# Tuning a nanobody against a DUF7716 protein

The target is a DUF7716 domain-containing protein from *Paracoccus siganidrum*, possibly just one domain of it: MMTLRKALDQFEDLTWSDAIFIDRRQPINMDTVCLIHDPDDVEDEKVDLPDVAIELGFDYLMDVQSLQSICLNMREQMPDAKVEDIFRAFLFYLKNDAFIVIQ

The starting binder is a 125-residue nanobody: QVQLVESGGGSVQAGGSLRLSCAASGQIDSDYALGWFRQAPGKEREGVAALLVFVGYTYYADSVKGRFTVSLDNAKNTVYLQMNSLKPEDTALYYCAATDEFPFYDLDPEEYDYWGQGTQVTVSA

Folding the sequences together gives this model.
Amino acid sequence: MMTLRKALDQFEDLTWSDAIFIDRRQPINMDTVCLIHDPDDVEDEKVDLPDVAIELGFDYLMDVQSLQSICLNMREQMPDAKVEDIFRAFLFYLKNDAFIVIQ
Amino acid sequence: QVQLVESGGGSVQAGGSLRLSCAASGQIDSDYALGWFRQAPGKEREGVAALLVFVGYTYYADSVKGRFTVSLDNAKNTVYLQMNSLKPEDTALYYCAATDEFPFYDLDPEEYDYWGQGTQVTVSA
Repeated sequence: MMTLRKALDQFEDLTWSDAIFIDRRQPINMDTVCLIHDPDDVEDEKVDLPDVAIELGFDYLMDVQSLQSICLNMREQMPDAKVEDIFRAFLFYLKNDAFIVIQ
Repeated sequence: QVQLVESGGGSVQAGGSLRLSCAASGQIDSDYALGWFRQAPGKEREGVAALLVFVGYTYYADSVKGRFTVSLDNAKNTVYLQMNSLKPEDTALYYCAATDEFPFYDLDPEEYDYWGQGTQVTVSA
């Protein structure tokens, strides 16, 4: 597990076939704890969550490919983007199901 | 369209607390970002706190972190700013603001479209 800050800062190192799971009961911020795990690693198909996600009370957020696309898109528009800027792009994507456009 | 009316301002001694309210006359749905701003005499308007309704994300200016809390009561369509441990430097006219456009910078007044008239907070030493 890692913080959302670390996941966004080191997004290129994440395994593309994994998914991101978080505690949806908490506000999303850069300190949000992320479980990054194979979404197909499911013991009980009725729950459709990995056992570790169930134990943590975490739910599916998005696949790693989507996170990586958000981060790459933001860096393309703002080559000197800091992790805070990438976090803003990530929040925009969550809200709009679309990439942010920097004016 | 949203109309915003602030209340709860007043005078308080340093170390005291106040809770500001911002009543909205219109639907505040998940599309909105909500903010509190302040302006002291002779200074530019500055961001204090923001809330992104969709995700419940809150952000604070460094000068108020740990002392101020922004919240939304959806049932009352009202935004609150709880201000604790007040300092004379917090003396200002406080504005509530909203936008249905996702702000890139949460505390940038230029990103907010709808504004209240302001409520005065005065903190005496």

The site combines a helical stretch of the target, including Phe87, Arg88, Leu91, Phe92 and Lys95, with loops around Ile28 and Ile100. The binder meets it mainly through CDR2 and CDR3. Numbering is sequential along each chain and follows no antibody scheme.

Every structure and outcome here is computed, and nothing has been measured. Each mutant is compared with the baseline, the best design up to that point.

## Asp106Phe

Should Asp106Phe be adopted, the target is predicted to be held more tightly. In CDR3, Asp106 forms a salt bridge with the target's Arg88. Phenylalanine packs against that arginine instead, while binder Phe102 lets go of it. Arginine's flat guanidinium and aliphatic stem make good partners for a ring, which may outweigh the lost charge pair. This becomes the baseline.

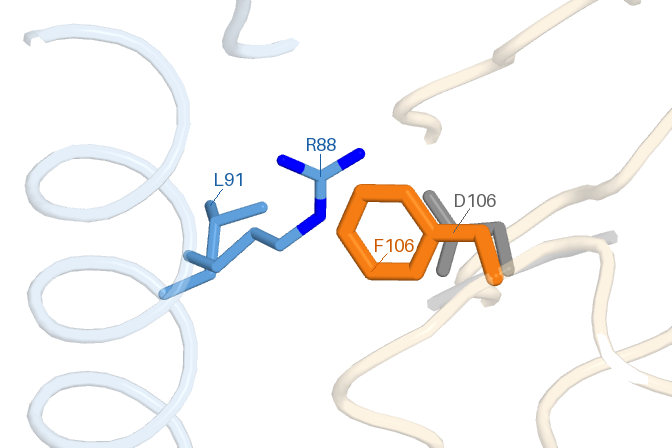
Asp106Phe beside Arg88 and Leu91, with the old side chain gray, the new one orange and target residues blue. These views use one predicted model apiece and draw its polar contacts as dashes; a bond that most other predictions lack is treated as absent in the text.

## Tyr57Trp

Let's talk about Tyr57Trp. It is predicted to hurt binding badly. Tyr57, in CDR2, rests against the target's Asn29, Phe87 and Leu91, and with tryptophan the complex cannot be modelled reliably. The indole is probably too big for that space. Tyrosine stays.

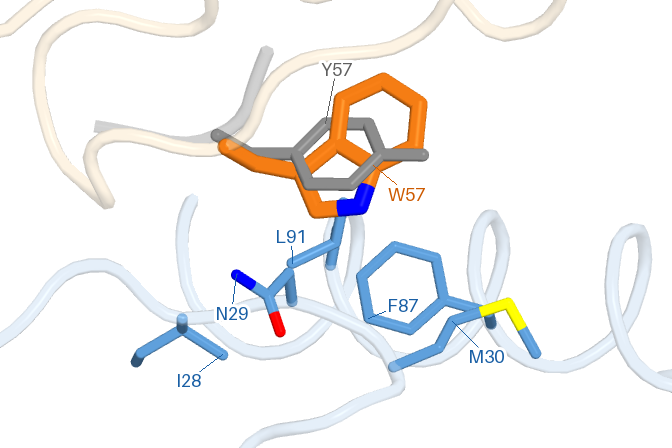
Tyr57Trp among the target's Asn29, Phe87 and Leu91.

## Gly56Asp

Gly56Asp leaves the binder about as potent as the baseline in the prediction. Glycine and aspartate both just graze the target's Pro27, which offers a carboxylate nothing to pair with. The change is not kept.

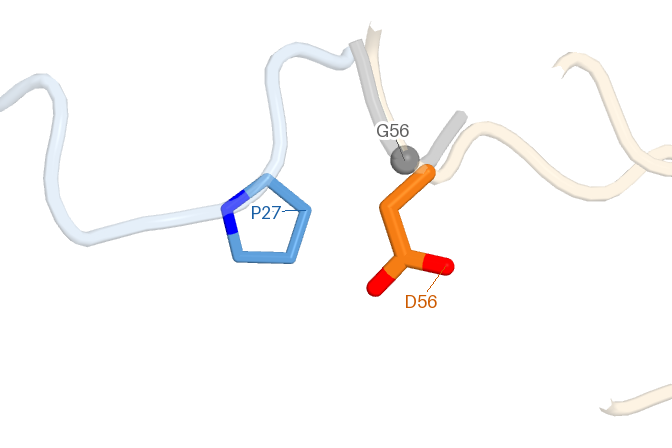
Gly56Asp next to the target's Pro27.

## Tyr105Asn

With Tyr105Asn, the target is expected to be held far more weakly, and no trustworthy pose emerges. Tyr105 only brushes the target's Met78, so its contacts don't explain the loss. Perhaps the ring supports the shape of CDR3. We keep tyrosine.

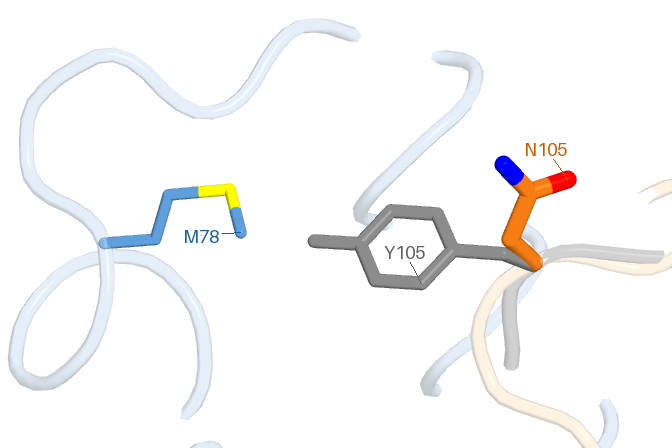
Tyr105Asn, laid onto the baseline's pose, near the target's Met78.

## Phe102Trp

Now take Phe102Trp, which greatly harms predicted binding. In CDR3, Phe102 lies against the target's Leu91 and Phe92, whereas the mutant finds no convincing placement. That hydrophobic patch seems to suit a phenyl ring, with little room for more. Phenylalanine remains.

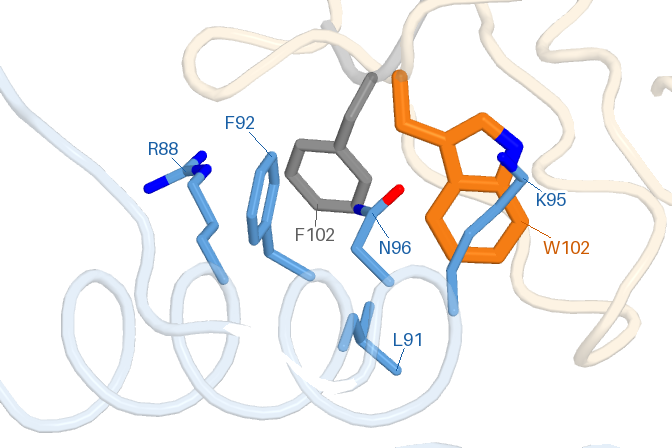
Phe102Trp with the target's Leu91, Phe92 and Lys95.

## Glu101Tyr

Glu101Tyr makes the modelled binder far less potent than the baseline. This CDR3 glutamate makes only glancing contact with the target's Lys95, yet without it the pose is uncertain. Charge attraction or loop shape could matter, but the contacts don't settle it. The change is dropped.

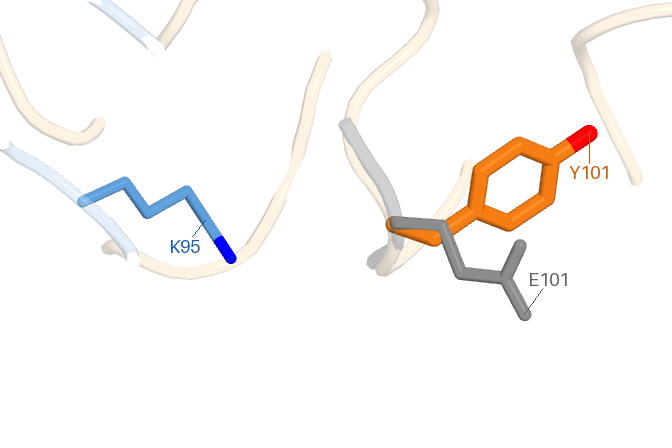
Glu101Tyr near the target's Lys95.

## Tyr57Phe

If we adopt Tyr57Phe, the predicted hold on the target tightens. The ring keeps the same target neighbors, Asn29, Phe87 and Leu91, and loses only its hydroxyl. Taken with the tryptophan result, this suggests a snug, largely nonpolar space where a buried hydroxyl is a cost. Phe57 joins the baseline.

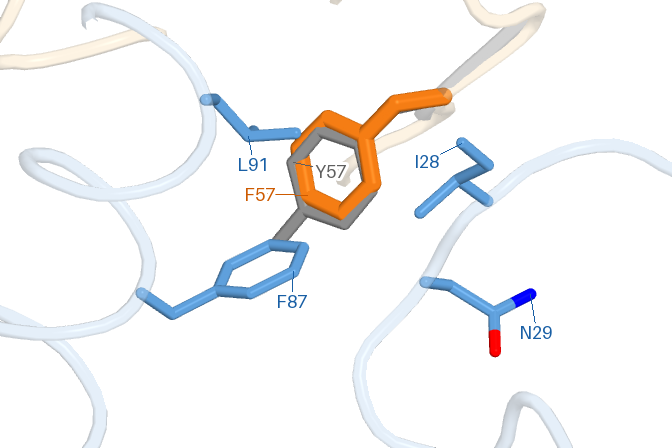
Tyr57Phe against the target's Asn29, Phe87 and Leu91.

## Phe104Ile

Consider Phe104Ile, which helps predicted binding. Phe104, in CDR3, packs against the target's Met74, Arg88, Ile100 and Ile102. Isoleucine settles on Phe92 and Ile100 and preserves the backbone hydrogen bond to Arg88. Elsewhere, binder Phe54 eases off Leu91 and Phe106 off Arg88. Contacts are lost, so the gain plausibly comes from a better fit of the compact, branched side chain. We carry Ile104 forward.

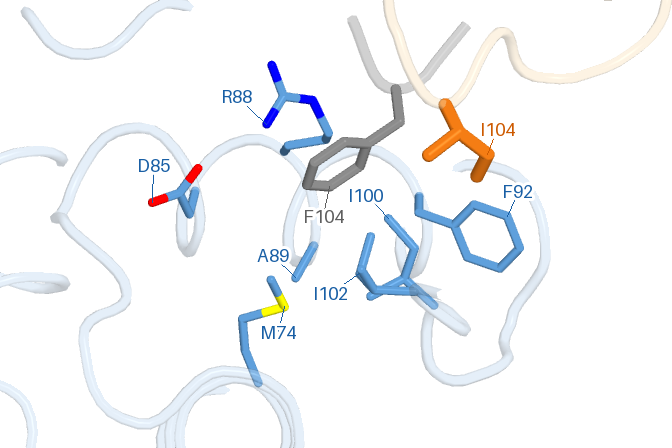
Phe104Ile among the target's Met74, Arg88, Phe92, Ile100 and Ile102.

## Gly56Leu and Phe106Trp

Together, Gly56Leu and Phe106Trp are predicted to make the binder more potent. Leucine packs on the target's Pro27, which glycine hardly reaches. Phe106 by now only skims the target's Arg88 and Leu91, while tryptophan lies against both and Phe87.

Nearby, binder Tyr59 gains packing and a hydrogen bond with the target's Glu84. Binder Asp31 and Asp100 lose backbone hydrogen bonds to the target's Lys95, and Asp31 forms a salt bridge with it instead. Burying more nonpolar surface is a likely explanation, though neither change can be credited alone. Both enter the baseline.

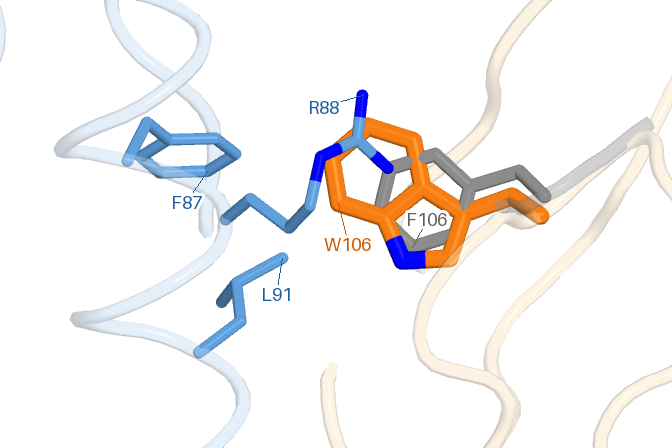
Phe106Trp against the target's Phe87, Arg88 and Leu91.

## Tyr59His and Trp106Gln

Should Tyr59His and Trp106Gln be adopted, the modelled grip becomes far weaker. In CDR2, histidine makes no lasting target contact, giving up tyrosine's hydrogen bond and packing with Glu84. Glutamine merely grazes the target's Arg88, where tryptophan also covers Phe87 and Leu91, and binder Ile104 slips off Phe92. Either lost ring could be responsible. Neither change is kept.

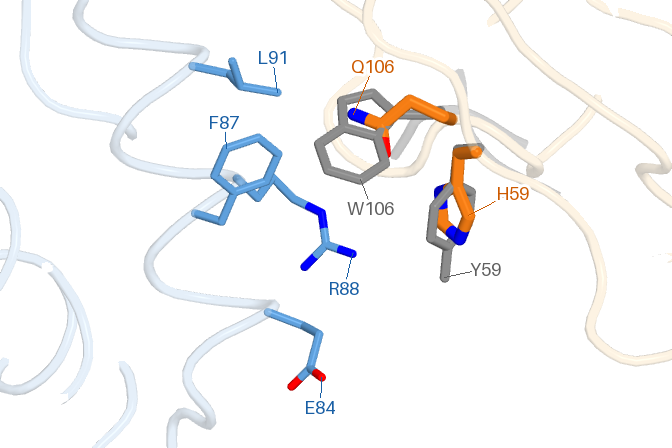
Tyr59His and Trp106Gln with the target's Glu84, Phe87, Arg88 and Leu91.

## Tyr59Ile and Phe102Gln

Let's turn to Tyr59Ile with Phe102Gln. The pair severely hurts predicted binding and leaves no dependable pose. Isoleucine cannot make Tyr59's hydrogen bond to the target's Glu84, and glutamine puts a polar amide where Phe102 packs on Leu91, Phe92 and Lys95. Both are plausible causes that we cannot separate. The baseline stands.

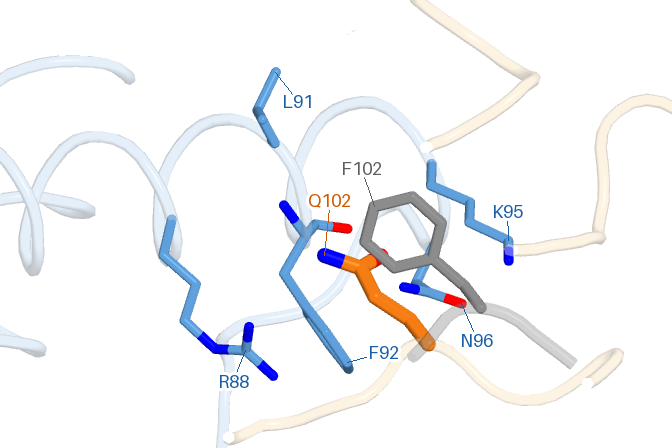
Phe102Gln beside the target's Leu91, Phe92 and Lys95.

## Phe57Tyr

Phe57Tyr renders the binder less potent in the prediction. Restoring the hydroxyl leaves the packing on the target's Asn29, Phe87 and Leu91 intact and adds no hydrogen bond to the target. The preference for a bare ring thus holds in this later background too, and Phe57 stays.

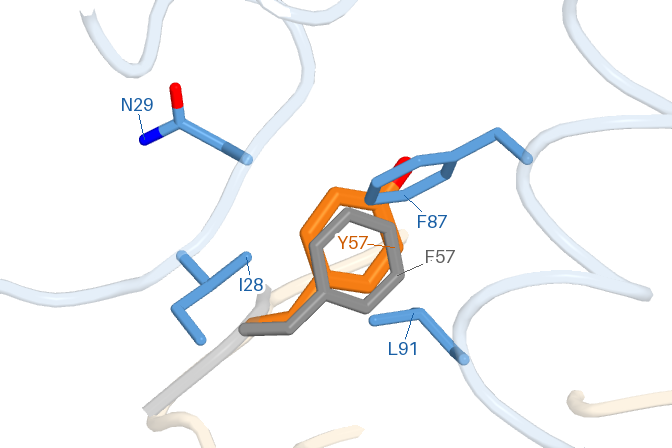
Phe57Tyr against the target's Asn29, Phe87 and Leu91.

## Leu52Tyr and Phe54Tyr

With Leu52Tyr and Phe54Tyr, both in CDR2, the target is expected to be held much more weakly. Position 52 trades a faint contact with the target's Leu91 for one with Lys95. Tyr54 hydrogen-bonds to the backbone of Leu94 and keeps phenylalanine's packing on Leu94 and Lys95, but leaves Leu91.

Binder Tyr59 also loses Glu84, and Phe102 shifts from Lys95 to Arg88. The interface appears to rearrange at a cost the new hydrogen bond doesn't repay, though either tyrosine could be the cause. Both are set aside.

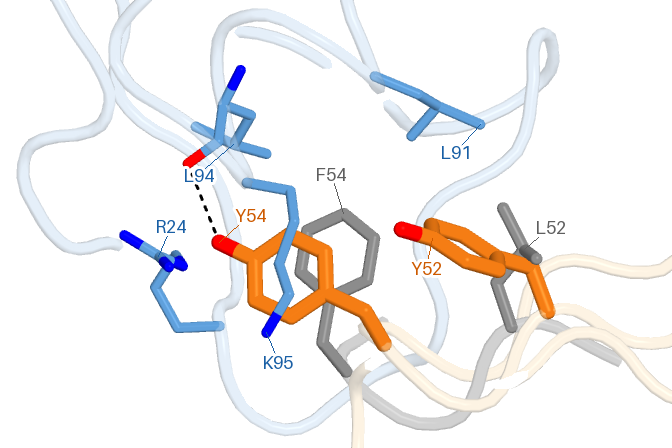
Leu52Tyr and Phe54Tyr near the target's Leu91, Leu94 and Lys95.

## Tyr105Phe

As for Tyr105Phe, it makes little difference to predicted binding. In this baseline Tyr105 packs on the target's Arg88, while phenylalanine only brushes Arg88 and Ile102. Set beside the asparagine mutant, this suggests that the ring matters and the hydroxyl is dispensable. Tyrosine is retained.

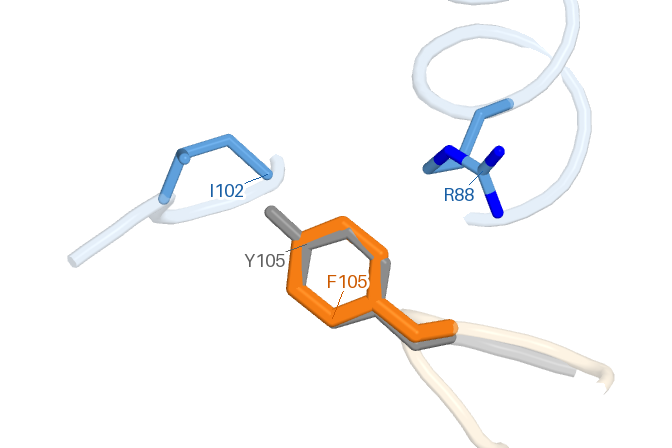
Tyr105Phe near the target's Arg88 and Ile102.

## Ile104Leu

Ile104Leu lowers the binder's computed potency relative to the baseline. Both isomers pack on the target's Phe92 and Ile100 and keep the backbone hydrogen bond to Arg88, so the contacts don't explain the difference. Isoleucine's β-branch may fit or steady the loop better than either leucine or phenylalanine. Ile104 stays.

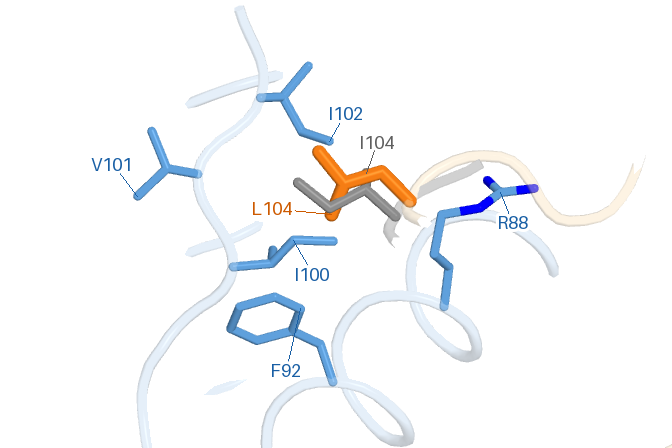
Ile104Leu with the target's Arg88, Phe92 and Ile100.

## Phe54Leu

Should Phe54Leu be adopted, the predicted hold is far weaker, with no credible pose. Phe54 spans the target's Leu91, Leu94 and Lys95. Leucine is also hydrophobic, but probably lacks the reach and flat face to cover that patch. We keep phenylalanine.

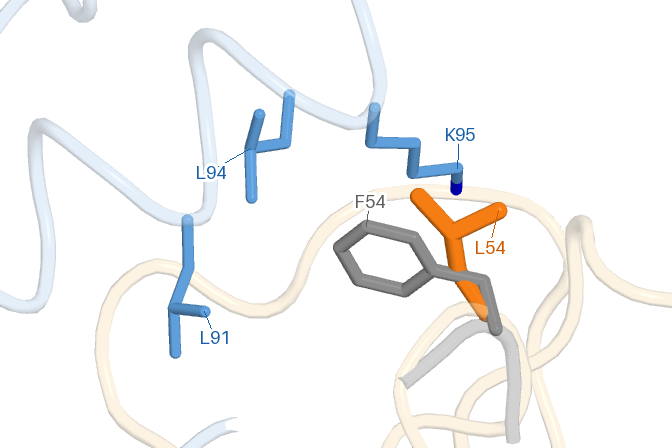
Phe54Leu beside the target's Leu91, Leu94 and Lys95.

## The resulting design

The best design carries Gly56Leu, Tyr57Phe, Phe104Ile and Asp106Trp. It is predicted to bind far better than the start, with a confidently modelled interface.

Its sequence is: QVQLVESGGGSVQAGGSLRLSCAASGQIDSDYALGWFRQAPGKEREGVAALLVFVLFTYYADSVKGRFTVSLDNAKNTVYLQMNSLKPEDTALYYCAATDEFPIYWLDPEEYDYWGQGTQVTVSA

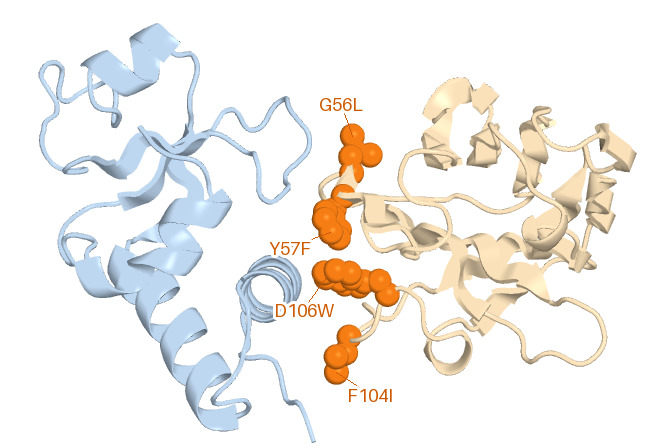
The final complex, with the target pale blue, the binder pale orange and side chains that differ from the start as orange spheres.

## What this target wants

The predictions favor closely fitted hydrophobic side chains around the target's Phe87, Leu91 and Phe92. Binder positions 54, 57 and 102 do best with phenylalanine among the residues tried. Position 104 prefers isoleucine, with its backbone bonded to the target's Arg88. At 106, a ring against Arg88 is favored over a salt bridge, and 105 appears to need an aromatic residue too.

Around this core, the favored design has Val55 packed and backbone-bonded to the target's Ile28, Tyr59 bonded to Glu84, and Asp31 paired with Lys95. Leu56 on the target's Pro27 and Trp106 are supported only as a pair, and Tyr59 is never changed alone.

The predictions argue against tryptophan at 57 or 102, a hydroxyl at 57, leucine at 54 or 104, and the paired tyrosines at 52 and 54. They also urge caution with lightly touching CDR3 residues, since Glu101Tyr and Tyr105Asn each cost far more than their contacts suggest.